# Substitutions in a minibinder against a Rhodococcus ANTAR domain-containing protein

The target was an ANTAR domain-containing protein from Rhodococcus.

Target sequence: MSDSQRTQIDIGVGILVGLCGYSPDEAFAELTAFAHRHKVGLISTTKALTLLAQTAPTTAGIENSATEAARLRWHSILQRADPQIIEHAA

Starting binder sequence: SEIKKIIKEFIEDLIKILIAKGSKVFRENYSKPKDVIFKFAIKFLEKDIDVDPEEVEKALKSYGLSDKDIDEVIKLLYKVIWKTLKELN

Computed backbone of the complex, before any changes:
Amino acid sequence: MSDSQRTQIDIGVGILVGLCGYSPDEAFAELTAFAHRHKVGLISTTKALTLLAQTAPTTAGIENSATEAARLRWHSILQRADPQIIEHAA
Amino acid sequence: SEIKKIIKEFIEDLIKILIAKGSKVFRENYSKPKDVIFKFAIKFLEKDIDVDPEEVEKALKSYGLSDKDIDEVIKLLYKVIWKTLKELN
């Protein structure tokens, strides 16, 4: 198992634990359910979530189906950090 | 060795799922599902735990598995990944 891939999944799990109050099992279940439903890679999913958490007001330079889907799913939680990105709610 | 045990259990569970579902394709082409199973086992032994549902669907559809069976394999892969990560922690 790649240390980079393990680290990516652990970071994504940690983000959901911290922001949503999930257990680690629940956080992983949500990550994989998201990846499965949207037909995106698991590592791409965790990277998209990490990027959104790091740069909630700005996600310039990275646009793909995983990032768009993650924004839709977790947008409201990430918006609590910076409401400026919702100047127009769409 | 714990990773090898996890992979062995994954292969056993996958075979049971395919046999229990009564897949006509599996019964008629038993060797083809084994090739796909070995591909995933080799992937895990090479420490690649990324799962891309589109890649899994392409591989399993080419061997005639239904969408429902493919979803079960994807869920099994996620379960194996999580067990592997918890063993390393």

All structures and effects on binding were computed, not measured.

## 1. Candidate I81Y

With I81Y, predicted binding suffered greatly. The binder's I81, in helix 4, had rested against target F28, and the variant could not be placed reliably on the target. Tyrosine may have been too bulky for that space. The starting design remained the reference, the best so far and the basis for the next candidate.

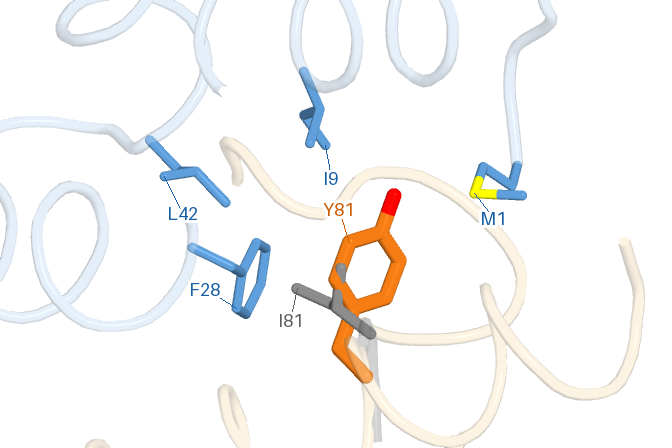
I81Y near target M1, I9, F28 and L42, with the old side chain gray, the new one orange and target residues blue. Each close-up shows one of several predicted models, with close polar atoms joined by dashes; the text goes by what most predictions agree on, which may be fewer bonds.

## 2. Candidate D48G, Y78F

Predicted affinity for the D48G, Y78F variant went up, and it became the reference. In a binder loop, G48 used its backbone to keep the hydrogen bond that D48 had made to target Q5. In helix 4, F78 still met target T32 but exchanged H36 for L42, a plausible partner for a ring without a hydroxyl.

Binder F44 also gained packing against target Q5, I9 and L42, while binder I49 lost its contacts with Q5 and I9. Neither substitution could be credited alone.

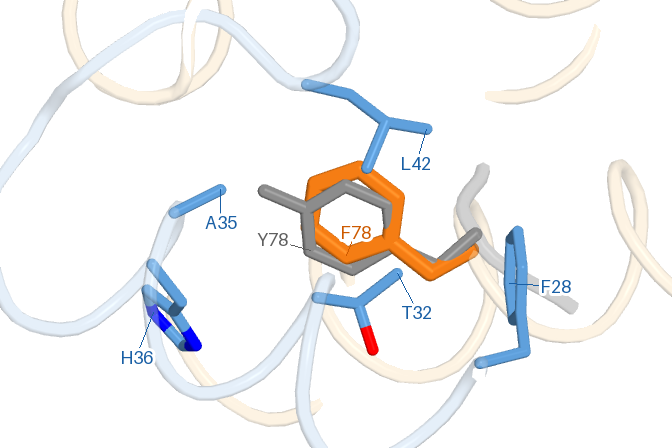
Y78F among target F28, T32, A35, H36 and L42.

## 3. Candidate I3E, I19V, S23A, N89Q

Given I3E, I19V, S23A and N89Q, the binder was expected to bind far worse. Binder I3 had touched target M1, and binder N89 had hydrogen-bonded to target R6; the other positions had no lasting contact. No dependable complex emerged, so the cause remained unclear, and the reference stood.

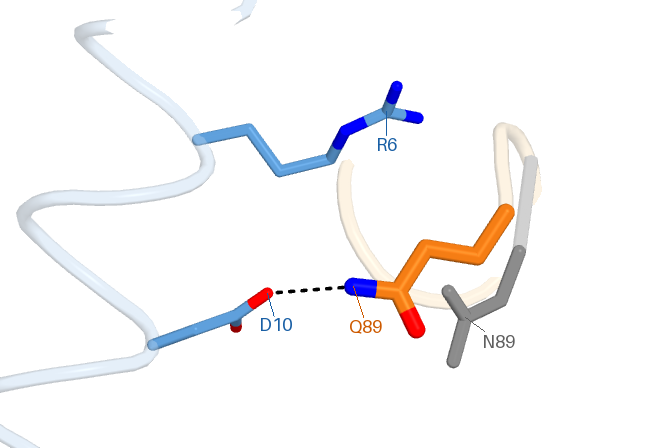
N89Q beside target R6 and D10.

## 4. Candidate F78Q

Under F78Q, modelled affinity moved sharply downward. The reference's ring had lain against target T32 and L42, whereas the variant found no convincing placement. A flexible, polar amide was probably a poor replacement for that broad nonpolar surface.

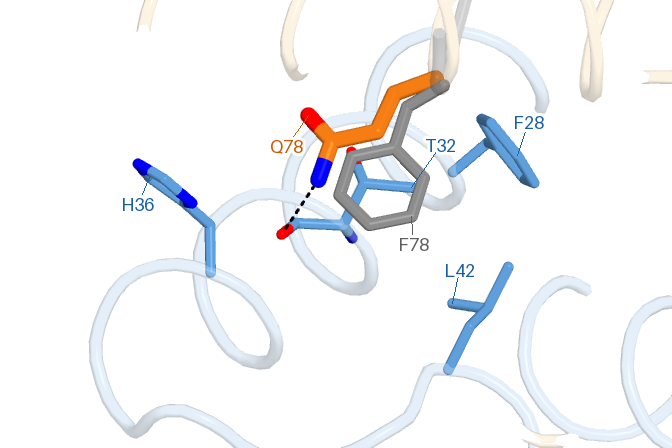
F78Q with target F28, T32, H36 and L42.

## 5. Candidate F44P

In the case of F44P, predicted binding suffered severely. F44, in binder helix 2, had covered target Q5, I9, L42 and I43, and without it the binding arrangement was uncertain. Proline removed the ring and, lacking a backbone amide hydrogen, may also have disturbed the helix.

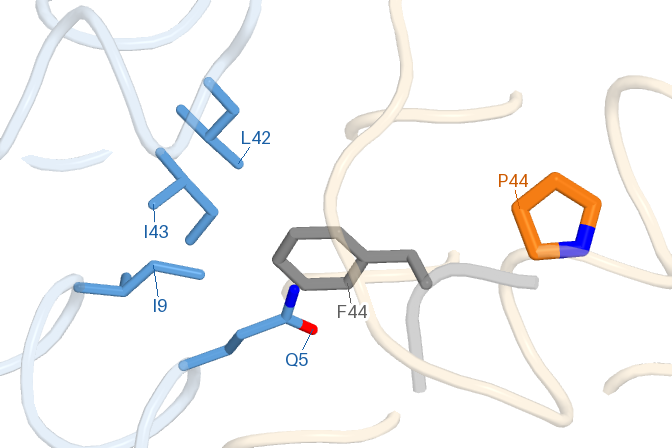
F44P facing target Q5, I9, L42 and I43.

## 6. Candidate F78N

Computed affinity for the F78N variant went far down. As with glutamine, no reliable complex was obtained. Asparagine is shorter but similarly polar, which supported the inference that target T32 and L42 favored a large hydrophobic partner.

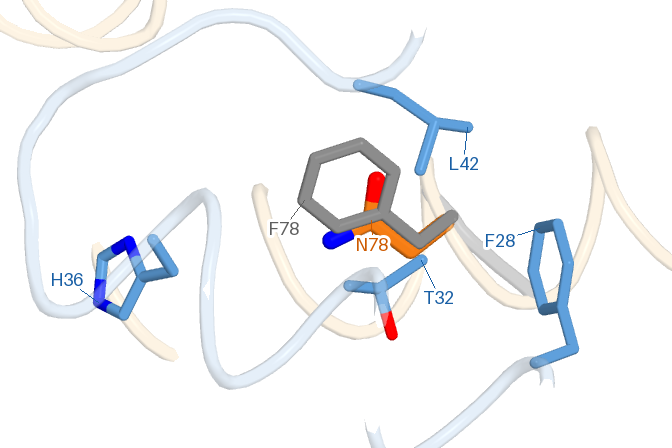
F78N near target F28, T32, H36 and L42.

## 7. Candidate D67Q

Once given D67Q, the binder was predicted to bind better, and this became the reference. Neither residue at this helix 4 position touched the target consistently, and a backbone hydrogen bond between binder L45 and target S2 was lost. The substitution removed a negative charge, but the contacts did not explain the gain.

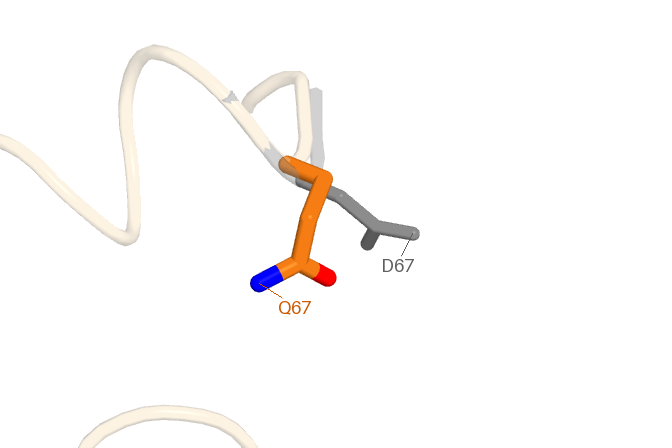
D67Q, with no target residue close enough to draw.

## 8. Candidate G48L, I74R

Under G48L and I74R, predicted affinity dropped steeply. Binder G48 had bonded through its backbone to target Q5, and binder I74 had leaned on target H36. The variant had no trustworthy placement. Leucine may have restricted a loop shape open to glycine, or charged arginine may have spoiled the packing at H36.

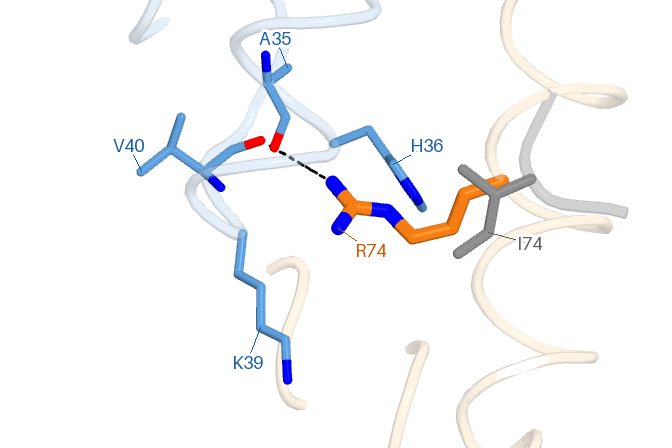
I74R beside target A35, H36, K39 and V40.

## 9. Candidate E57R

As for E57R, modelled binding suffered heavily. E57, in binder helix 3, had formed a salt bridge with target K39. Arginine presumably turned attraction into repulsion, although the resulting complex was too uncertain to show this.

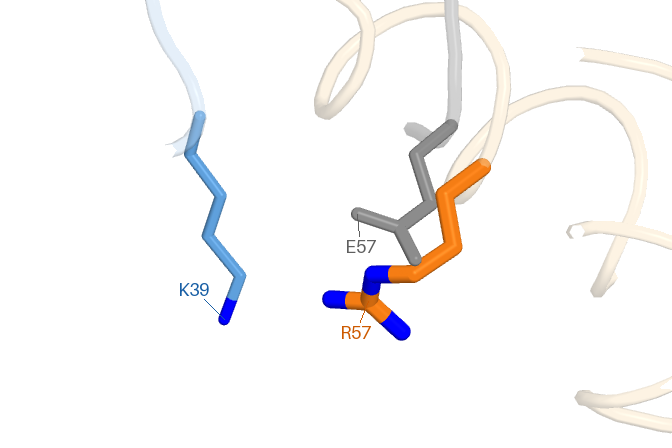
E57R and target K39.

## 10. Candidate F44I

Predicted affinity for the F44I variant fell a long way. The binder lost the ring that had spanned target Q5, I9, L42 and I43, and no clear binding arrangement remained. Isoleucine is hydrophobic and fits a helix better than proline, so the ring's size and flat shape probably mattered in themselves.

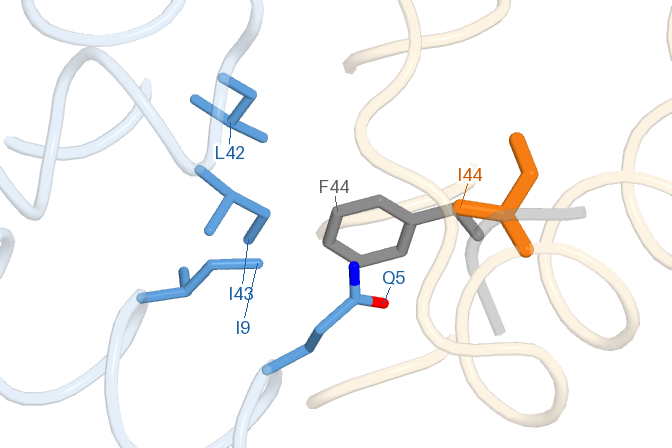
F44I with target Q5, I9, L42 and I43.

## 11. Candidate L14A, E46V, D52N, E54K

Given L14A, E46V, D52N and E54K, the binder was expected to bind better, and all four passed into the new reference. In the loop before helix 3, D52 had only grazed target K39, V40 and G41. N52 hydrogen-bonded to the backbone of K39 and packed against V40 and G41, perhaps because its amide can donate a hydrogen bond where aspartate cannot.

Binder L45 also regained its backbone bond to target S2. The binder's V46 and K54 made only glancing contacts, and A14 made no steady one. N52 offered the clearest explanation, but it was not tested alone.

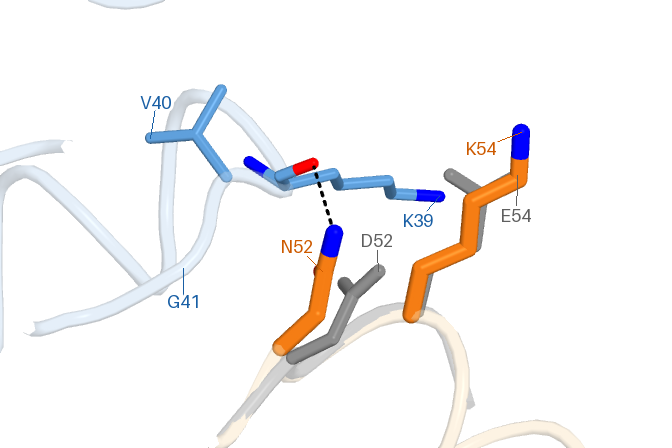
D52N and E54K near target K39, V40 and G41.

## 12. Candidate I3R, I17E

Under I3R and I17E, computed affinity hardly moved, and the reference was kept. In binder helix 1, R3 lay against target M1 as I3 had, possibly through its aliphatic stem, and binder I7 also reached M1. Position 17 had no regular target partner before or after.

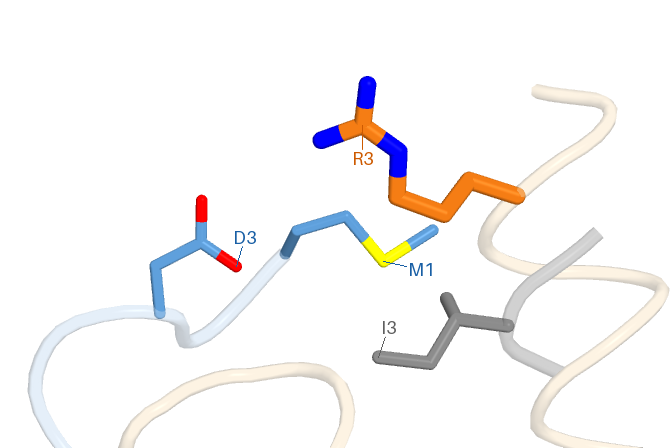
I3R near target M1 and D3, with the old binder laid onto the new pose.

## 13. Candidate F78I

With F78I, predicted binding suffered badly. Binder I78 kept contact with target T32 but met F28 in place of L42. Elsewhere, binder L45 lost its bond to target S2, and binder N52 its packing against target G41. A smaller, branched side chain apparently could not seat the binder as the ring had.

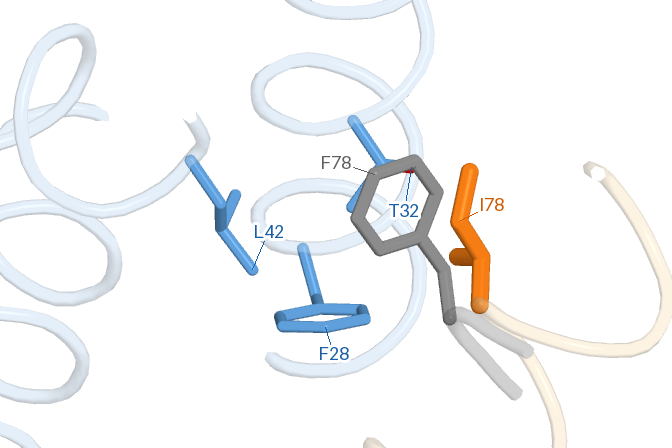
F78I among target F28, T32 and L42.

## 14. Candidate D71G

Predicted affinity for the D71G variant went down. D71, in binder helix 4, had both hydrogen-bonded to and packed against target H36, which glycine only brushed. Losing that polar partner was a likely cause, and glycine may also have loosened the helix.

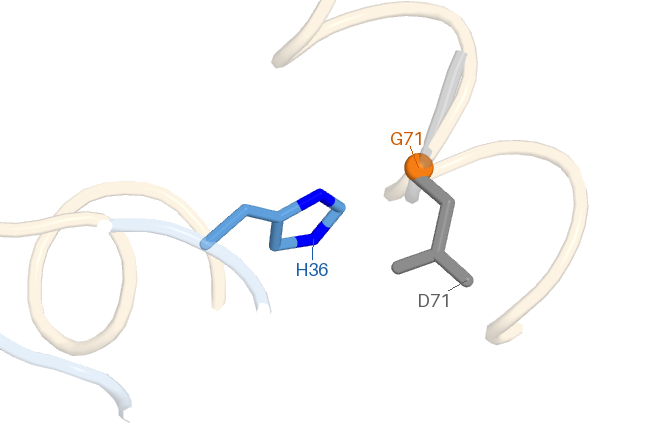
D71G beside target H36.

## 15. Candidate D50P

When given D50P, the binder was predicted to bind far worse. Its loop residue D50 had packed against target G41 and I43 and hydrogen-bonded to the backbone of L42, I43 and S44, as well as the S44 side chain. The variant could not be positioned with confidence, probably because proline could not reproduce this network.

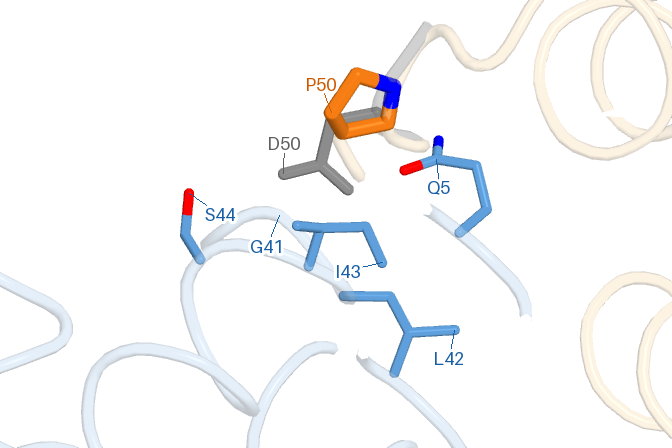
D50P near target Q5, G41, L42, I43 and S44, with the variant laid onto the earlier design's pose.

## 16. Candidate E55D

Under E55D, modelled affinity stayed about level, and the substitution was not kept. This helix 3 position retained its charge and still had no stable target contact. Binder N89 lost its hydrogen bond to target R6, suggesting that this bond contributed little.

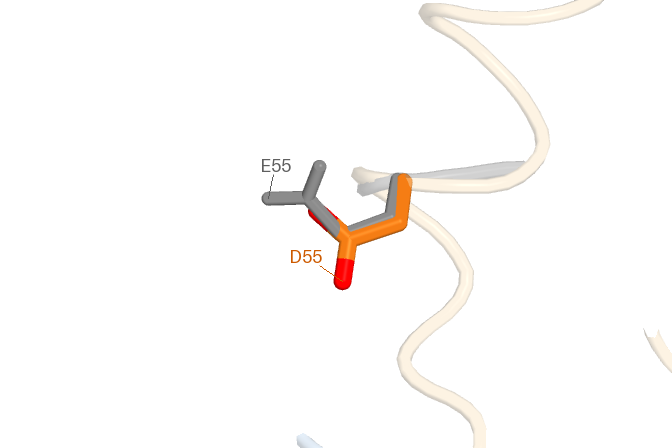
E55D, with no target residue within drawing distance.

## 17. Candidate D13E

As for D13E, predicted binding was essentially unaffected, and the reference stood. Neither acid engaged the target steadily from binder helix 1, so the extra methylene presumably changed little.

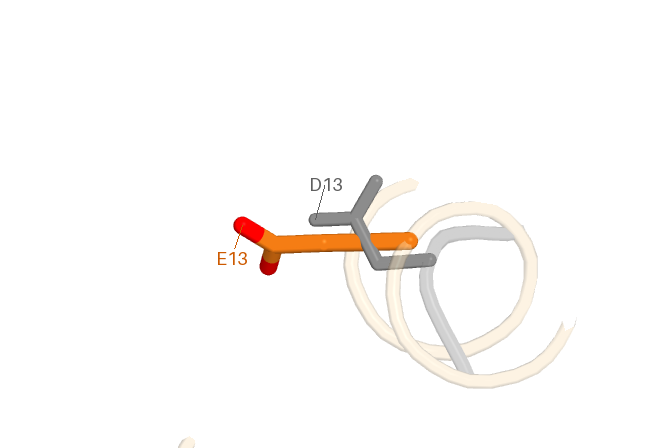
D13E, with no target residue near enough to show.

## 18. Candidate F44S, N52I, L85V, L88I

Computed affinity for the F44S, N52I, L85V, L88I variant went down sharply. Binder S44 merely skimmed target Q5, giving up the ring's broad packing. Binder I52 kept target G41 but lost V40 and the bond to the K39 backbone.

In helix 4, V85 retained target M1 and I9 but lost R6, and I88 no longer held M1. Binder P53 shifted from target A35 to K39, and binder N89 released target R6. The earlier results at position 44 made F44S a suspect, though any of the substitutions could have contributed.

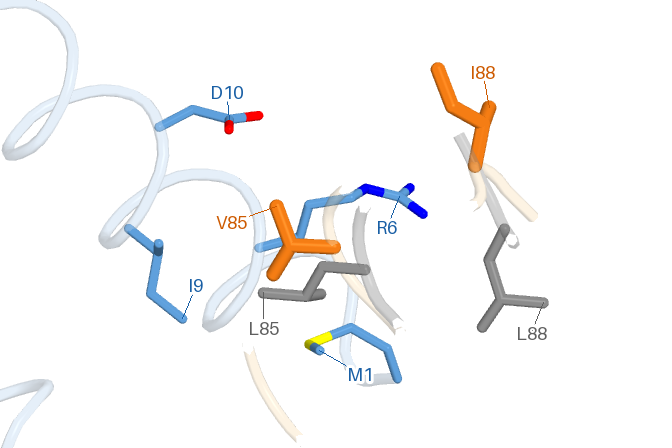
L85V and L88I with target M1, R6, I9 and D10.

## 19. Candidate I3F, K54R, F78L, K86R

Given I3F, K54R, F78L and K86R, the binder was expected to bind much worse. Its F3 still touched target M1, and its R86 preserved the salt bridge to target D25. Binder R54 now packed against target K39, while binder N52 lost its bond to that residue's backbone. Binder L78 kept target T32 but lost L42. This echoed F78I, although the leucine's effect was not isolated.

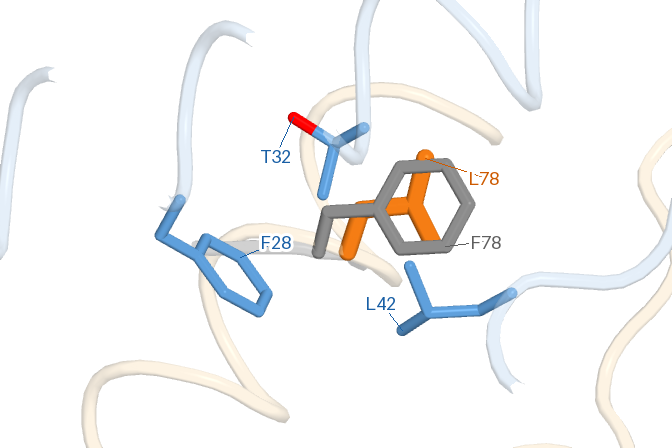
F78L near target F28, T32 and L42.

## The resulting design and what the target favored

The best design was candidate 11, carrying L14A, E46V, D48G, D52N, E54K, D67Q and Y78F. It was predicted to bind far better than the start, with a confidently modelled interface.

Final binder sequence: SEIKKIIKEFIEDAIKILIAKGSKVFRENYSKPKDVIFKFAIKFLVKGIDVNPKEVEKALKSYGLSQKDIDEVIKLLFKVIWKTLKELN

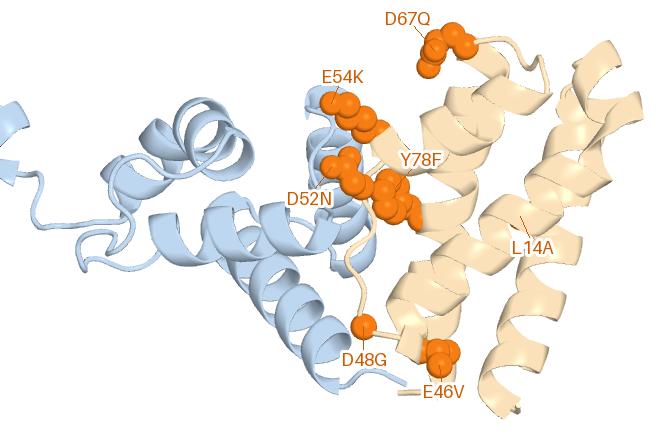
The final complex, with the target pale blue, the binder pale orange and side chains that differ from the start as orange spheres.

The predictions favored phenylalanine at binder position 44, against target Q5, I9, L42 and I43, and at position 78, against target T32 and L42. They also favored acidic binder side chains: D50 at the target backbone from L42 to S44, E57 opposite target K39, and D71 beside target H36. Binder G48 and N52 arrived within favorable combinations, while Q67 helped on its own without a steady contact.

Helix 4 supplied further contacts that were not tested individually. Binder W82 lay across target I9, V13, P24, D25 and F28, binder I74 and K75 met target H36, binder L85 and L88 met target M1, and binder K86 paired with target D25.

The predictions argued against giving up the binder's ring at 44 or 78, even for another hydrophobic side chain, and against proline at 50, charge reversal at 57, glycine at 71 and tyrosine at 81.